Designing a nanobody against a Mor transcription activator domain-containing protein

A valine on a loop between two helices is the landmark of this site, offering a small, greasy side chain for a binder to gather around. It belongs to the target, a Mor transcription activator domain-containing protein, and the binder is a nanobody. Nothing here comes from a binding experiment: all structures and outcomes are computed predictions.

Target sequence, possibly one domain of the full protein: METMIFKTPCQTERETRDLAIYNEYNALIAVEGQSKTLVTEHLMKKYNIHSAGTIYLIRRRVEKKLEAQKGGINGTK

Starting nanobody: QVQLVESGGGLVQAGGSLRLSCAASGFTSEIILIAWYRQAPGKEREWVAAIIVVFGRIKYADSVKGRFTISRDNAKNTVYLQMNSLKPEDTAVYYCYVFSDADYWGQGTQVTVSA

Computed backbone of the complex, before any changes:
């Protein structure tokens, strides 16, 4: 049974942005490989984020959310 | 509605050539990355050629460098993979891939290279 969660428009927008950053990072790093700095700097510029550490924290937050969904609702192996 | 449709796969003898096409439609967001992936039986899907649009770069996996060429015709919204000097180890299902606001995959086209 899926739990219904009510979110504010601002929370939804931030979550959408965070997921977009996560997905773009992973898509680019798959082919750039060893250019993590290049990919990170691109995302910082695109999303007006001033710290590489912030990109890292966003990616970790999304990873935790996806892992929680996998353990609860979507356990695709 | 985003759609990617591959064509051009088939059976070819080693040393031969094939040209894969990927017709793209429905994209409303900036295209970030265009790639061809392949998956051989019992193996993980692997990247073989990419146009990294946001960096203005084209890259190839080491196993296909000098033999495969990725290209794009923006007027036709079509992506190509020219495969020359084909080897049996190139046998796989080839997938067109585009990243924009999300991952988009084609259905795949079979390429079989006989010895």

Residues are numbered sequentially along each chain, without an antibody numbering scheme. In the starting model, the binder's Leu33, Trp47, Ala50 and Ile52 surround that valine, the target's Val31, while the binder's Lys59 hydrogen-bonds to its backbone. Other side chains from the binding loops, CDR1 to CDR3, reach the flanking helices. Every substitution is made in the binder, and each variant is compared with its parent sequence, the best design up to that point.

What would you expect if Phe55His and Phe99Val were applied together? Expect much weaker binding, probably. In CDR2, Phe55 lies against the target's Leu28, Glu32, Leu38, Val39 and His42, while Phe99 in CDR3 covers the target's Asn23, Glu24 and Ala27. The variant has no reliable placement on the target. Histidine is more polar and valine much smaller than phenylalanine, so either could spoil the packing.

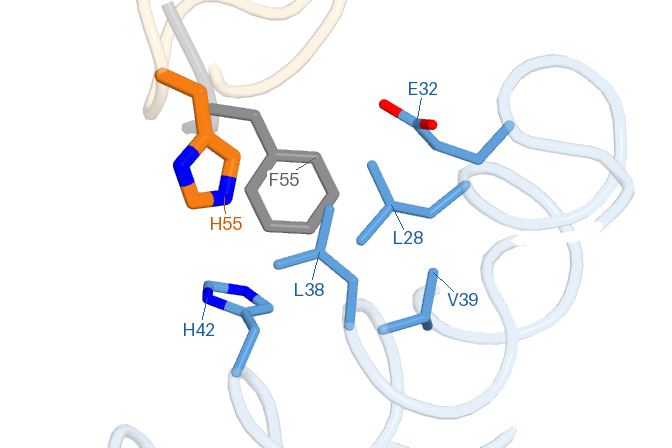
Phe55His overlaid on the parent's pose near target Leu28, Glu32, Leu38, Val39 and His42, with the old side chain gray, the new one orange and target residues blue. Only one of the repeated predictions is pictured each time, with dashes for its possible hydrogen bonds; the text follows the consensus of the predictions, so the two can differ.

Would Arg57Ile with Phe99Met be a gain or a loss? A large predicted loss. Arg57 in CDR2 forms a salt bridge with the target's Glu32, which isoleucine cannot make, and methionine replaces the flat ring at 99 with a flexible chain. No dependable complex emerges, and the two effects cannot be separated.

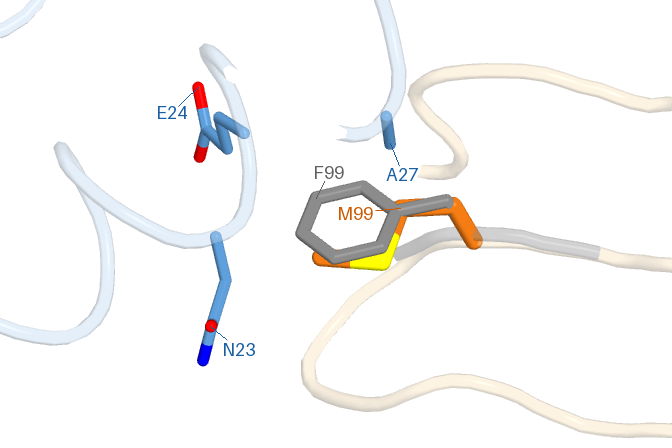
Phe99Met beside the target's Asn23, Glu24 and Ala27.

Does Tyr97Ala undermine what the parent sequence does well? Yes, predicted binding falls sharply. Tyr97 in CDR3 only grazes the target's Ala27, yet with alanine the binding position becomes uncertain. So faint a contact does not explain the result; perhaps the ring supports neighboring binder side chains.

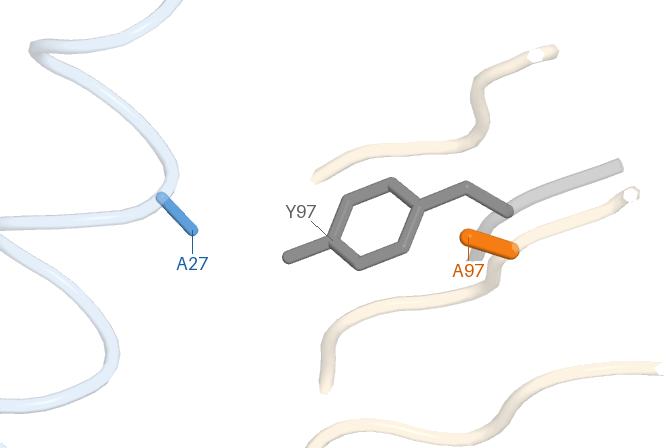
Tyr97Ala near the target's Ala27.

What should you expect from Leu33Lys? Most likely, far weaker binding. Leu33 in CDR1 rests on the target's Ala27 and Val31, and the lysine variant finds no convincing fit. Those nonpolar partners offer nothing to compensate a buried charge, which plausibly adds to the cost of losing leucine's shape.

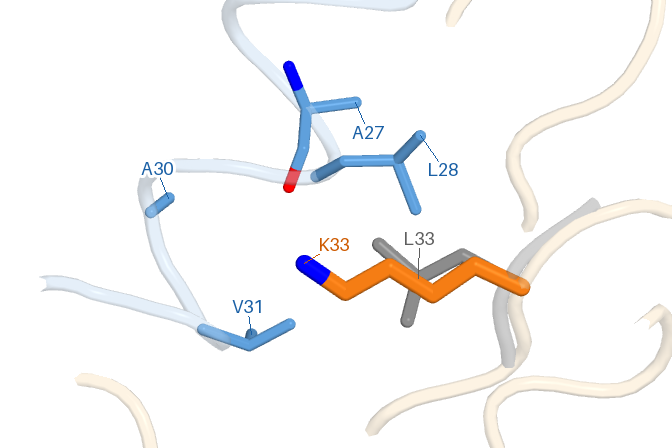
Leu33Lys overlaid on the parent's pose, with target Ala27, Leu28, Ala30 and Val31.

Would Ser29Phe with Val54Ile help or hurt? The pair is a predicted gain. Position 29 in CDR1 makes no lasting target contact with either side chain. In CDR2, Ile54 meets the target's Leu28 and His42 just as valine does, and its extra carbon may fill the space better, though neither substitution is tested alone. Both enter the parent sequence. In this new model, Phe55 lies against the target's Gln34, Leu38, Val39 and His42, and Arg57 no longer holds its salt bridge.

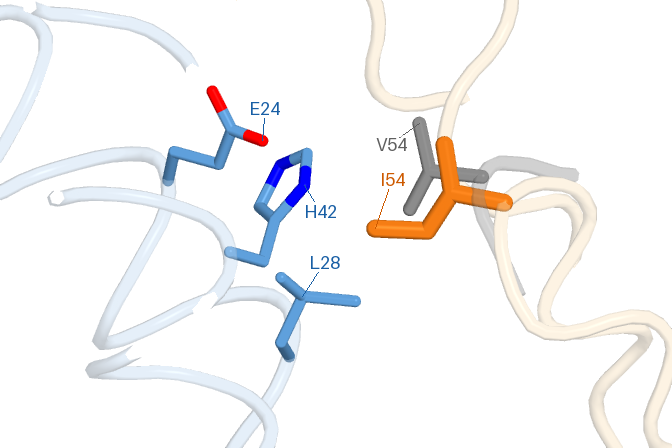
Val54Ile with the target's Glu24, Leu28 and His42.

Does Phe99Thr work against the parent sequence? Yes, heavily, according to the prediction. The ring that spreads over the target's Asn23, Glu24 and Ala27 gives way to a short polar side chain, and no trustworthy arrangement remains. This lone substitution suggests that the stretch of helix needs broad coverage, even though it is partly polar.

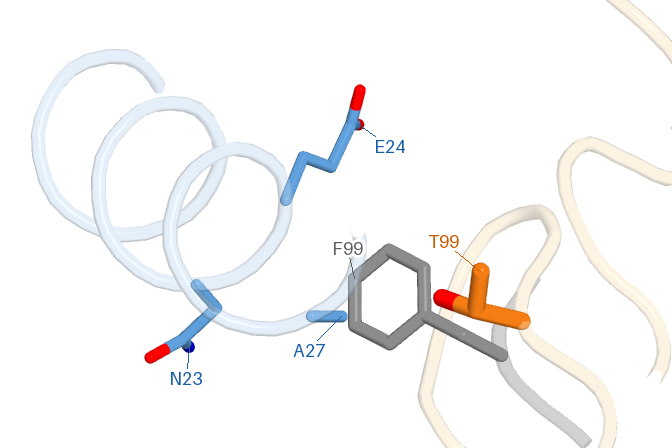
Phe99Thr facing target Asn23, Glu24 and Ala27.

What would you expect from Leu33Met combined with Phe55Leu? Probably a steep drop in binding. Leu33 contacts the target's Ala27 and Val31, and Phe55 the patch around its Leu38 and Val39. Both replacements stay hydrophobic, yet the model cannot place the variant securely. Greasiness alone seems insufficient at one or both positions.

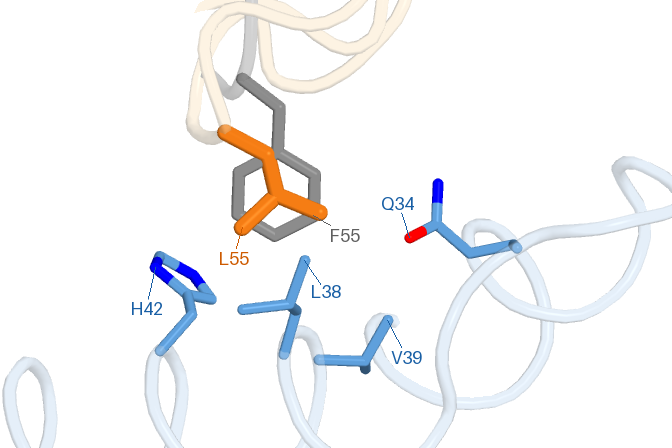
Phe55Leu with target Gln34, Leu38, Val39 and His42.

Is Ala50Pro with Asp103Tyr a gain or a loss? A heavy loss in predicted binding. Ala50 in CDR2 sits against the target's Val31, whereas Asp103 in CDR3 just brushes its Ala27. The variant lacks a well-defined binding position. Proline could distort the backbone beside the valine, or tyrosine could crowd the edge of the interface.

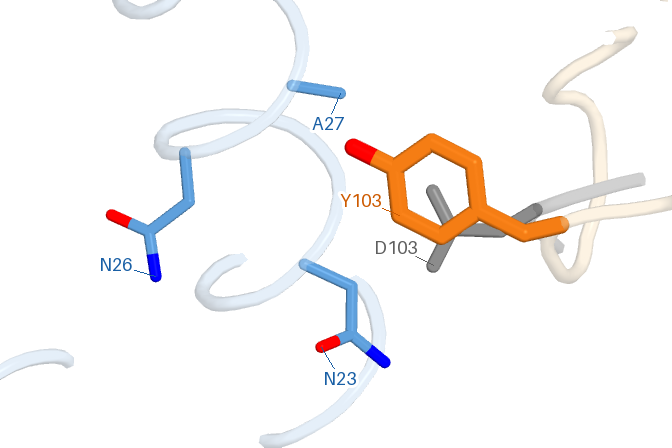
Asp103Tyr near the target's Asn23, Asn26 and Ala27.

Does Leu33Gly undercut the parent sequence? Yes, modelled binding is far weaker. Glycine removes the side chain that touches the target's Ala27 and Val31, and no credible complex forms. Since lysine and glycine each fail alone, leucine probably supplies a nonpolar filling of the proper size.

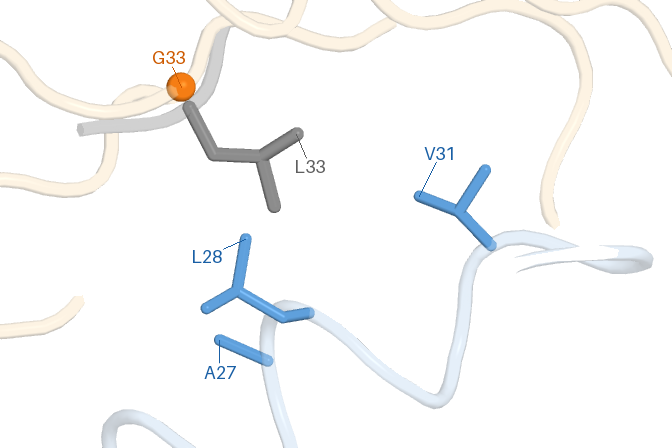
Leu33Gly overlaid on the parent's pose, with target Ala27, Leu28 and Val31.

What would you expect if Ile54Lys and Phe99Ser were introduced? Much weaker binding is likely. Lysine brings a charge to where Ile54 meets the target's Leu28 and His42, and serine is too short to cover its Asn23, Glu24 and Ala27 as Phe99 does. The placement becomes unreliable. Given the threonine result, serine might suffice to explain this, so little is learned about lysine.

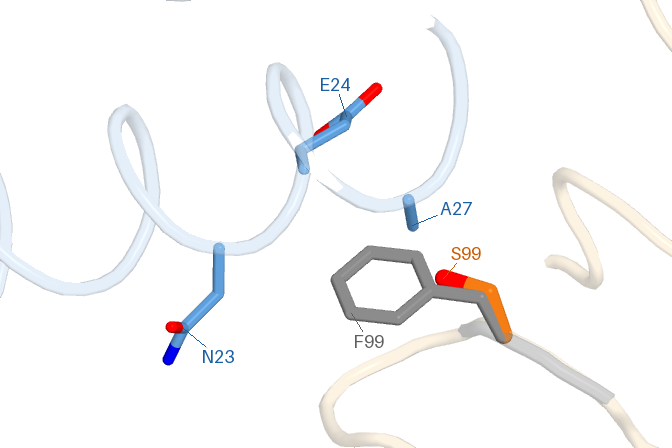
Phe99Ser overlaid on the parent's pose, with target Asn23, Glu24 and Ala27.

Would Leu33Phe with Phe55Thr be a gain or a loss? A large loss, as computed. This adds bulk against the target's Ala27 and Val31 while withdrawing the ring from its Gln34, Leu38, Val39 and His42. The variant settles nowhere convincingly, perhaps through crowding at 33, a gap at 55, or both.

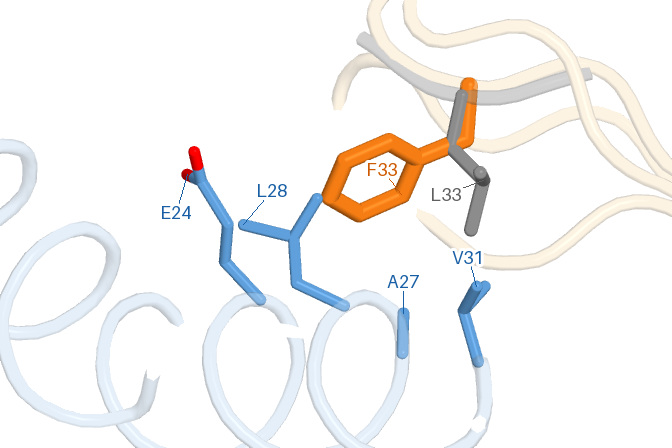
Leu33Phe overlaid on the parent's pose, with target Glu24, Ala27, Leu28 and Val31.

Does Arg57Gln undermine what the parent sequence does well? No, it builds on it, with stronger predicted binding. Arg57 has no stable target partner in this parent, whereas glutamine hydrogen-bonds to the target's Gln34. The shorter, neutral amide, able to both donate and accept such bonds, seems better matched to this loop. The binder's Leu33 also trades its contact with the target's Val31 for Leu28. Gln57 is carried forward.

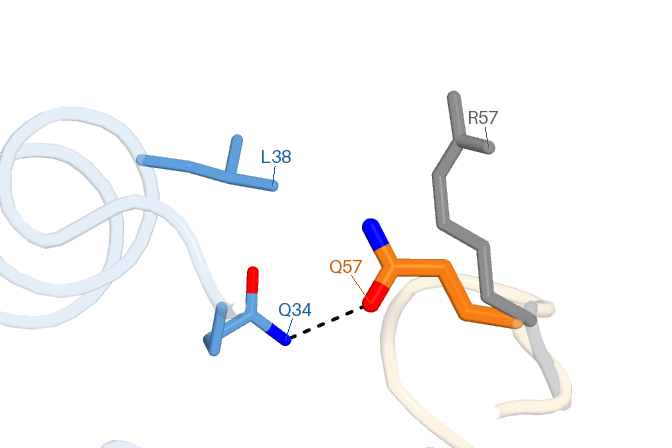
Arg57Gln beside the target's Gln34 and Leu38.

What should you expect from Ala50Asp? Far weaker binding, in all likelihood. Alanine's methyl group touches the target's Val31, and with aspartate there is no dependable fit. The position probably has little room, and a carboxylate would give up water without finding a polar partner on the valine side chain.

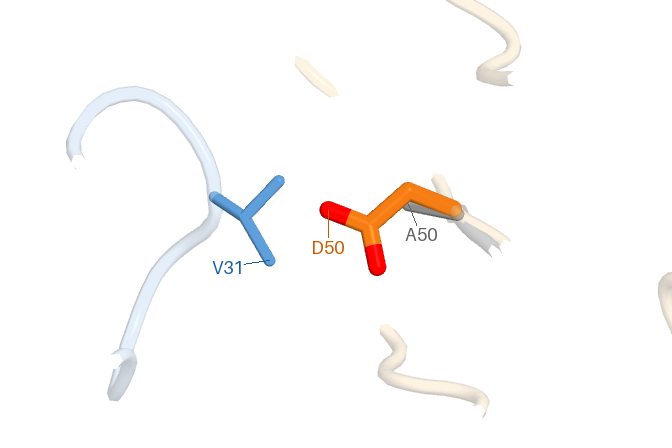
Ala50Asp overlaid on the parent's pose next to target Val31.

Would Phe55Leu with Asp103Ser help or hurt? The prediction is a large loss. Leu55 keeps the target's His42 but loses the Gln34, Leu38 and Val39 contacts that phenylalanine makes, and the binder's Leu33 shifts from the target's Leu28 to Val31. Neither side chain at 103 touches the target steadily. The shrunken packing at 55 is the likelier cause, although this pair cannot prove it.

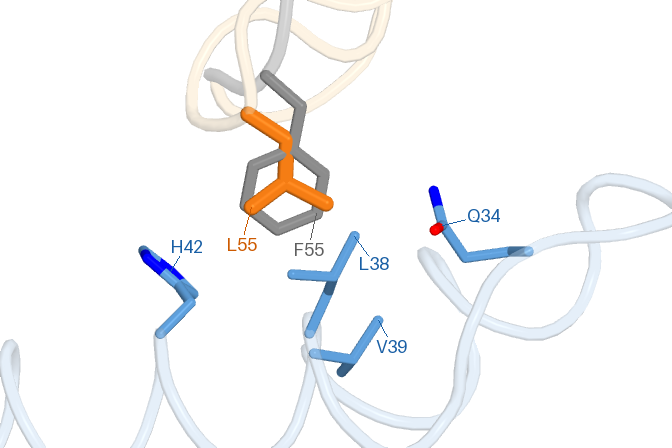
Phe55Leu among the target's Gln34, Leu38, Val39 and His42.

Does Ile52His with Phe99Asn undermine the parent sequence? Yes, severely, in the model. Ile52 in CDR2 only skims the target's Leu28, Val31 and Gln34, while Phe99 still covers its Asn23, Glu24 and Ala27. Both positions turn polar, and no reliable complex is found. Losing the ring again is a plausible cause, leaving histidine's share unknown.

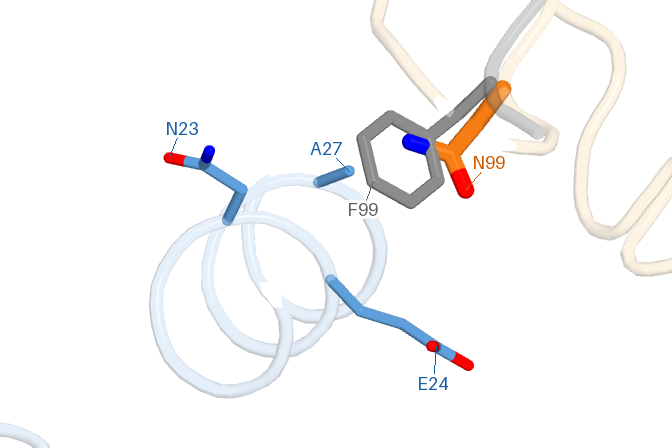
Phe99Asn overlaid on the parent's pose, with target Asn23, Glu24 and Ala27.

What would you expect from Leu33Ile together with Ile54Thr? Expect much weaker binding, probably. Ile33 retains leucine's contacts with the target's Ala27 and Leu28, but Thr54 loses Leu28 and keeps only His42. Elsewhere, the binder's Ala50 leaves the target's Val31 as Ile52 engages it, and Phe55 picks up Leu28. The smaller, polar threonine may seal this spot poorly, though isoleucine's different branching could contribute.

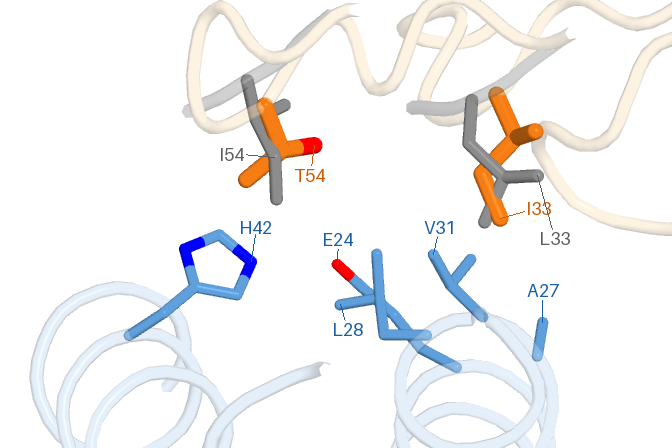
Leu33Ile and Ile54Thr with target Glu24, Ala27, Leu28, Val31 and His42.

Would Phe55Tyr be a gain or a loss? A large predicted loss. Tyrosine still packs against the target's Gln34, Leu38 and His42, and exchanges packing on Val39 for hydrogen bonds to the backbone of Leu38 and Val39. The binder's Leu33 moves from the target's Leu28 to Val31. New hydrogen bonds need not pay their way: the hydroxyl may be costly to bury, or may push the ring out of its seat.

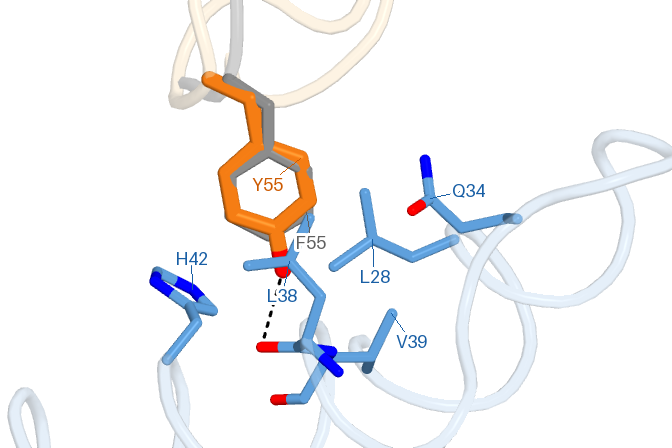
Phe55Tyr with the target's Leu28, Gln34, Leu38, Val39 and His42.

Does Ile52Val with Gly56Arg undermine what the parent sequence does well? No, it builds on it, and predicted binding improves. Where isoleucine only grazes the target's Leu28, Val31 and Gln34, the smaller Val52 nestles against Val31, suggesting a closer fit. Position 56 in CDR2 has no lasting target contact before or after, but arginine could affect the loop's shape or charge, so credit stays with the pair. Both join the parent sequence.

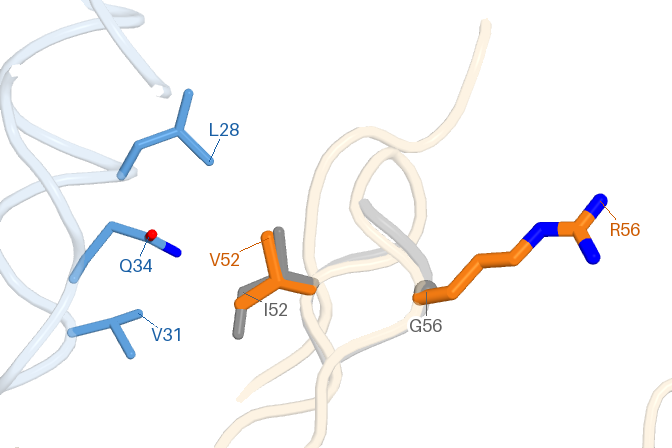
Ile52Val and Gly56Arg with target Leu28, Val31 and Gln34.

What would you expect from Lys59Val? Probably far weaker binding. In this parent, Lys59 in CDR2 lies against the target's Val31, and valine does too, so the contacts leave the drop unexplained. Lysine's reach or its positive charge near the target's Glu32 might matter.

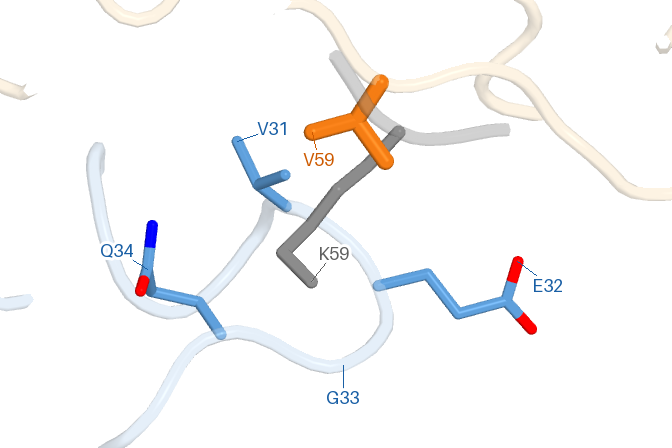
Lys59Val beside the target's Val31, Glu32, Gly33 and Gln34.

The best design overall carries Ser29Phe, Ile52Val, Val54Ile, Gly56Arg and Arg57Gln. It is predicted to bind far better than the starting nanobody, with a confidently modelled interface.

Final nanobody: QVQLVESGGGLVQAGGSLRLSCAASGFTFEIILIAWYRQAPGKEREWVAAIVVIFRQIKYADSVKGRFTISRDNAKNTVYLQMNSLKPEDTAVYYCYVFSDADYWGQGTQVTVSA

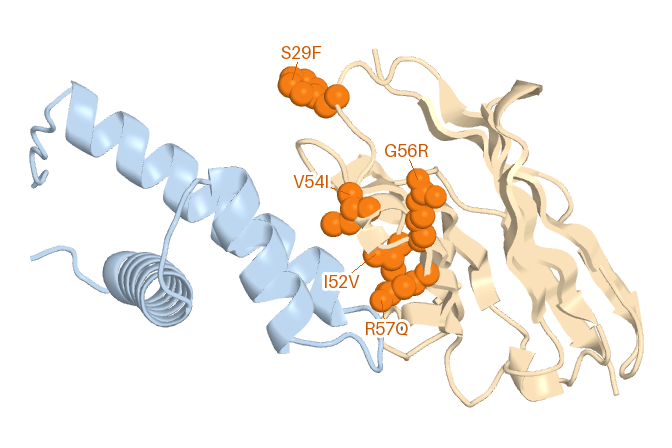
The whole final complex, with the target pale blue, the binder pale orange and side chains that differ from the start as orange spheres.

What does this target want from a binder? The predictions favor a close, largely nonpolar cradle for its Val31, formed by the binder's Leu33, Trp47, Ala50, Val52 and Lys59. Within it they favor leucine at 33, a tiny side chain at 50 and the long lysine at 59. The binder's Ile32 and Ile54 add aliphatic cover for the target's Leu28, though Ile32 and Trp47 are never varied, and Val52 and Ile54 are each supported only as part of a pair.

On the flanks, the predictions favor phenylalanine at binder position 55, against the target's Gln34, Leu38, Val39 and His42, and at 99, against its Asn23, Glu24 and Ala27. They also favor a neutral amide at 57 to pair with the target's Gln34, and keeping the binder's Tyr97 despite its faint contact. They argue against a charge at 33 or 50, against stripping the side chain from 33, against smaller replacements for either phenylalanine, and against adding a hydroxyl at 55, even one that makes hydrogen bonds.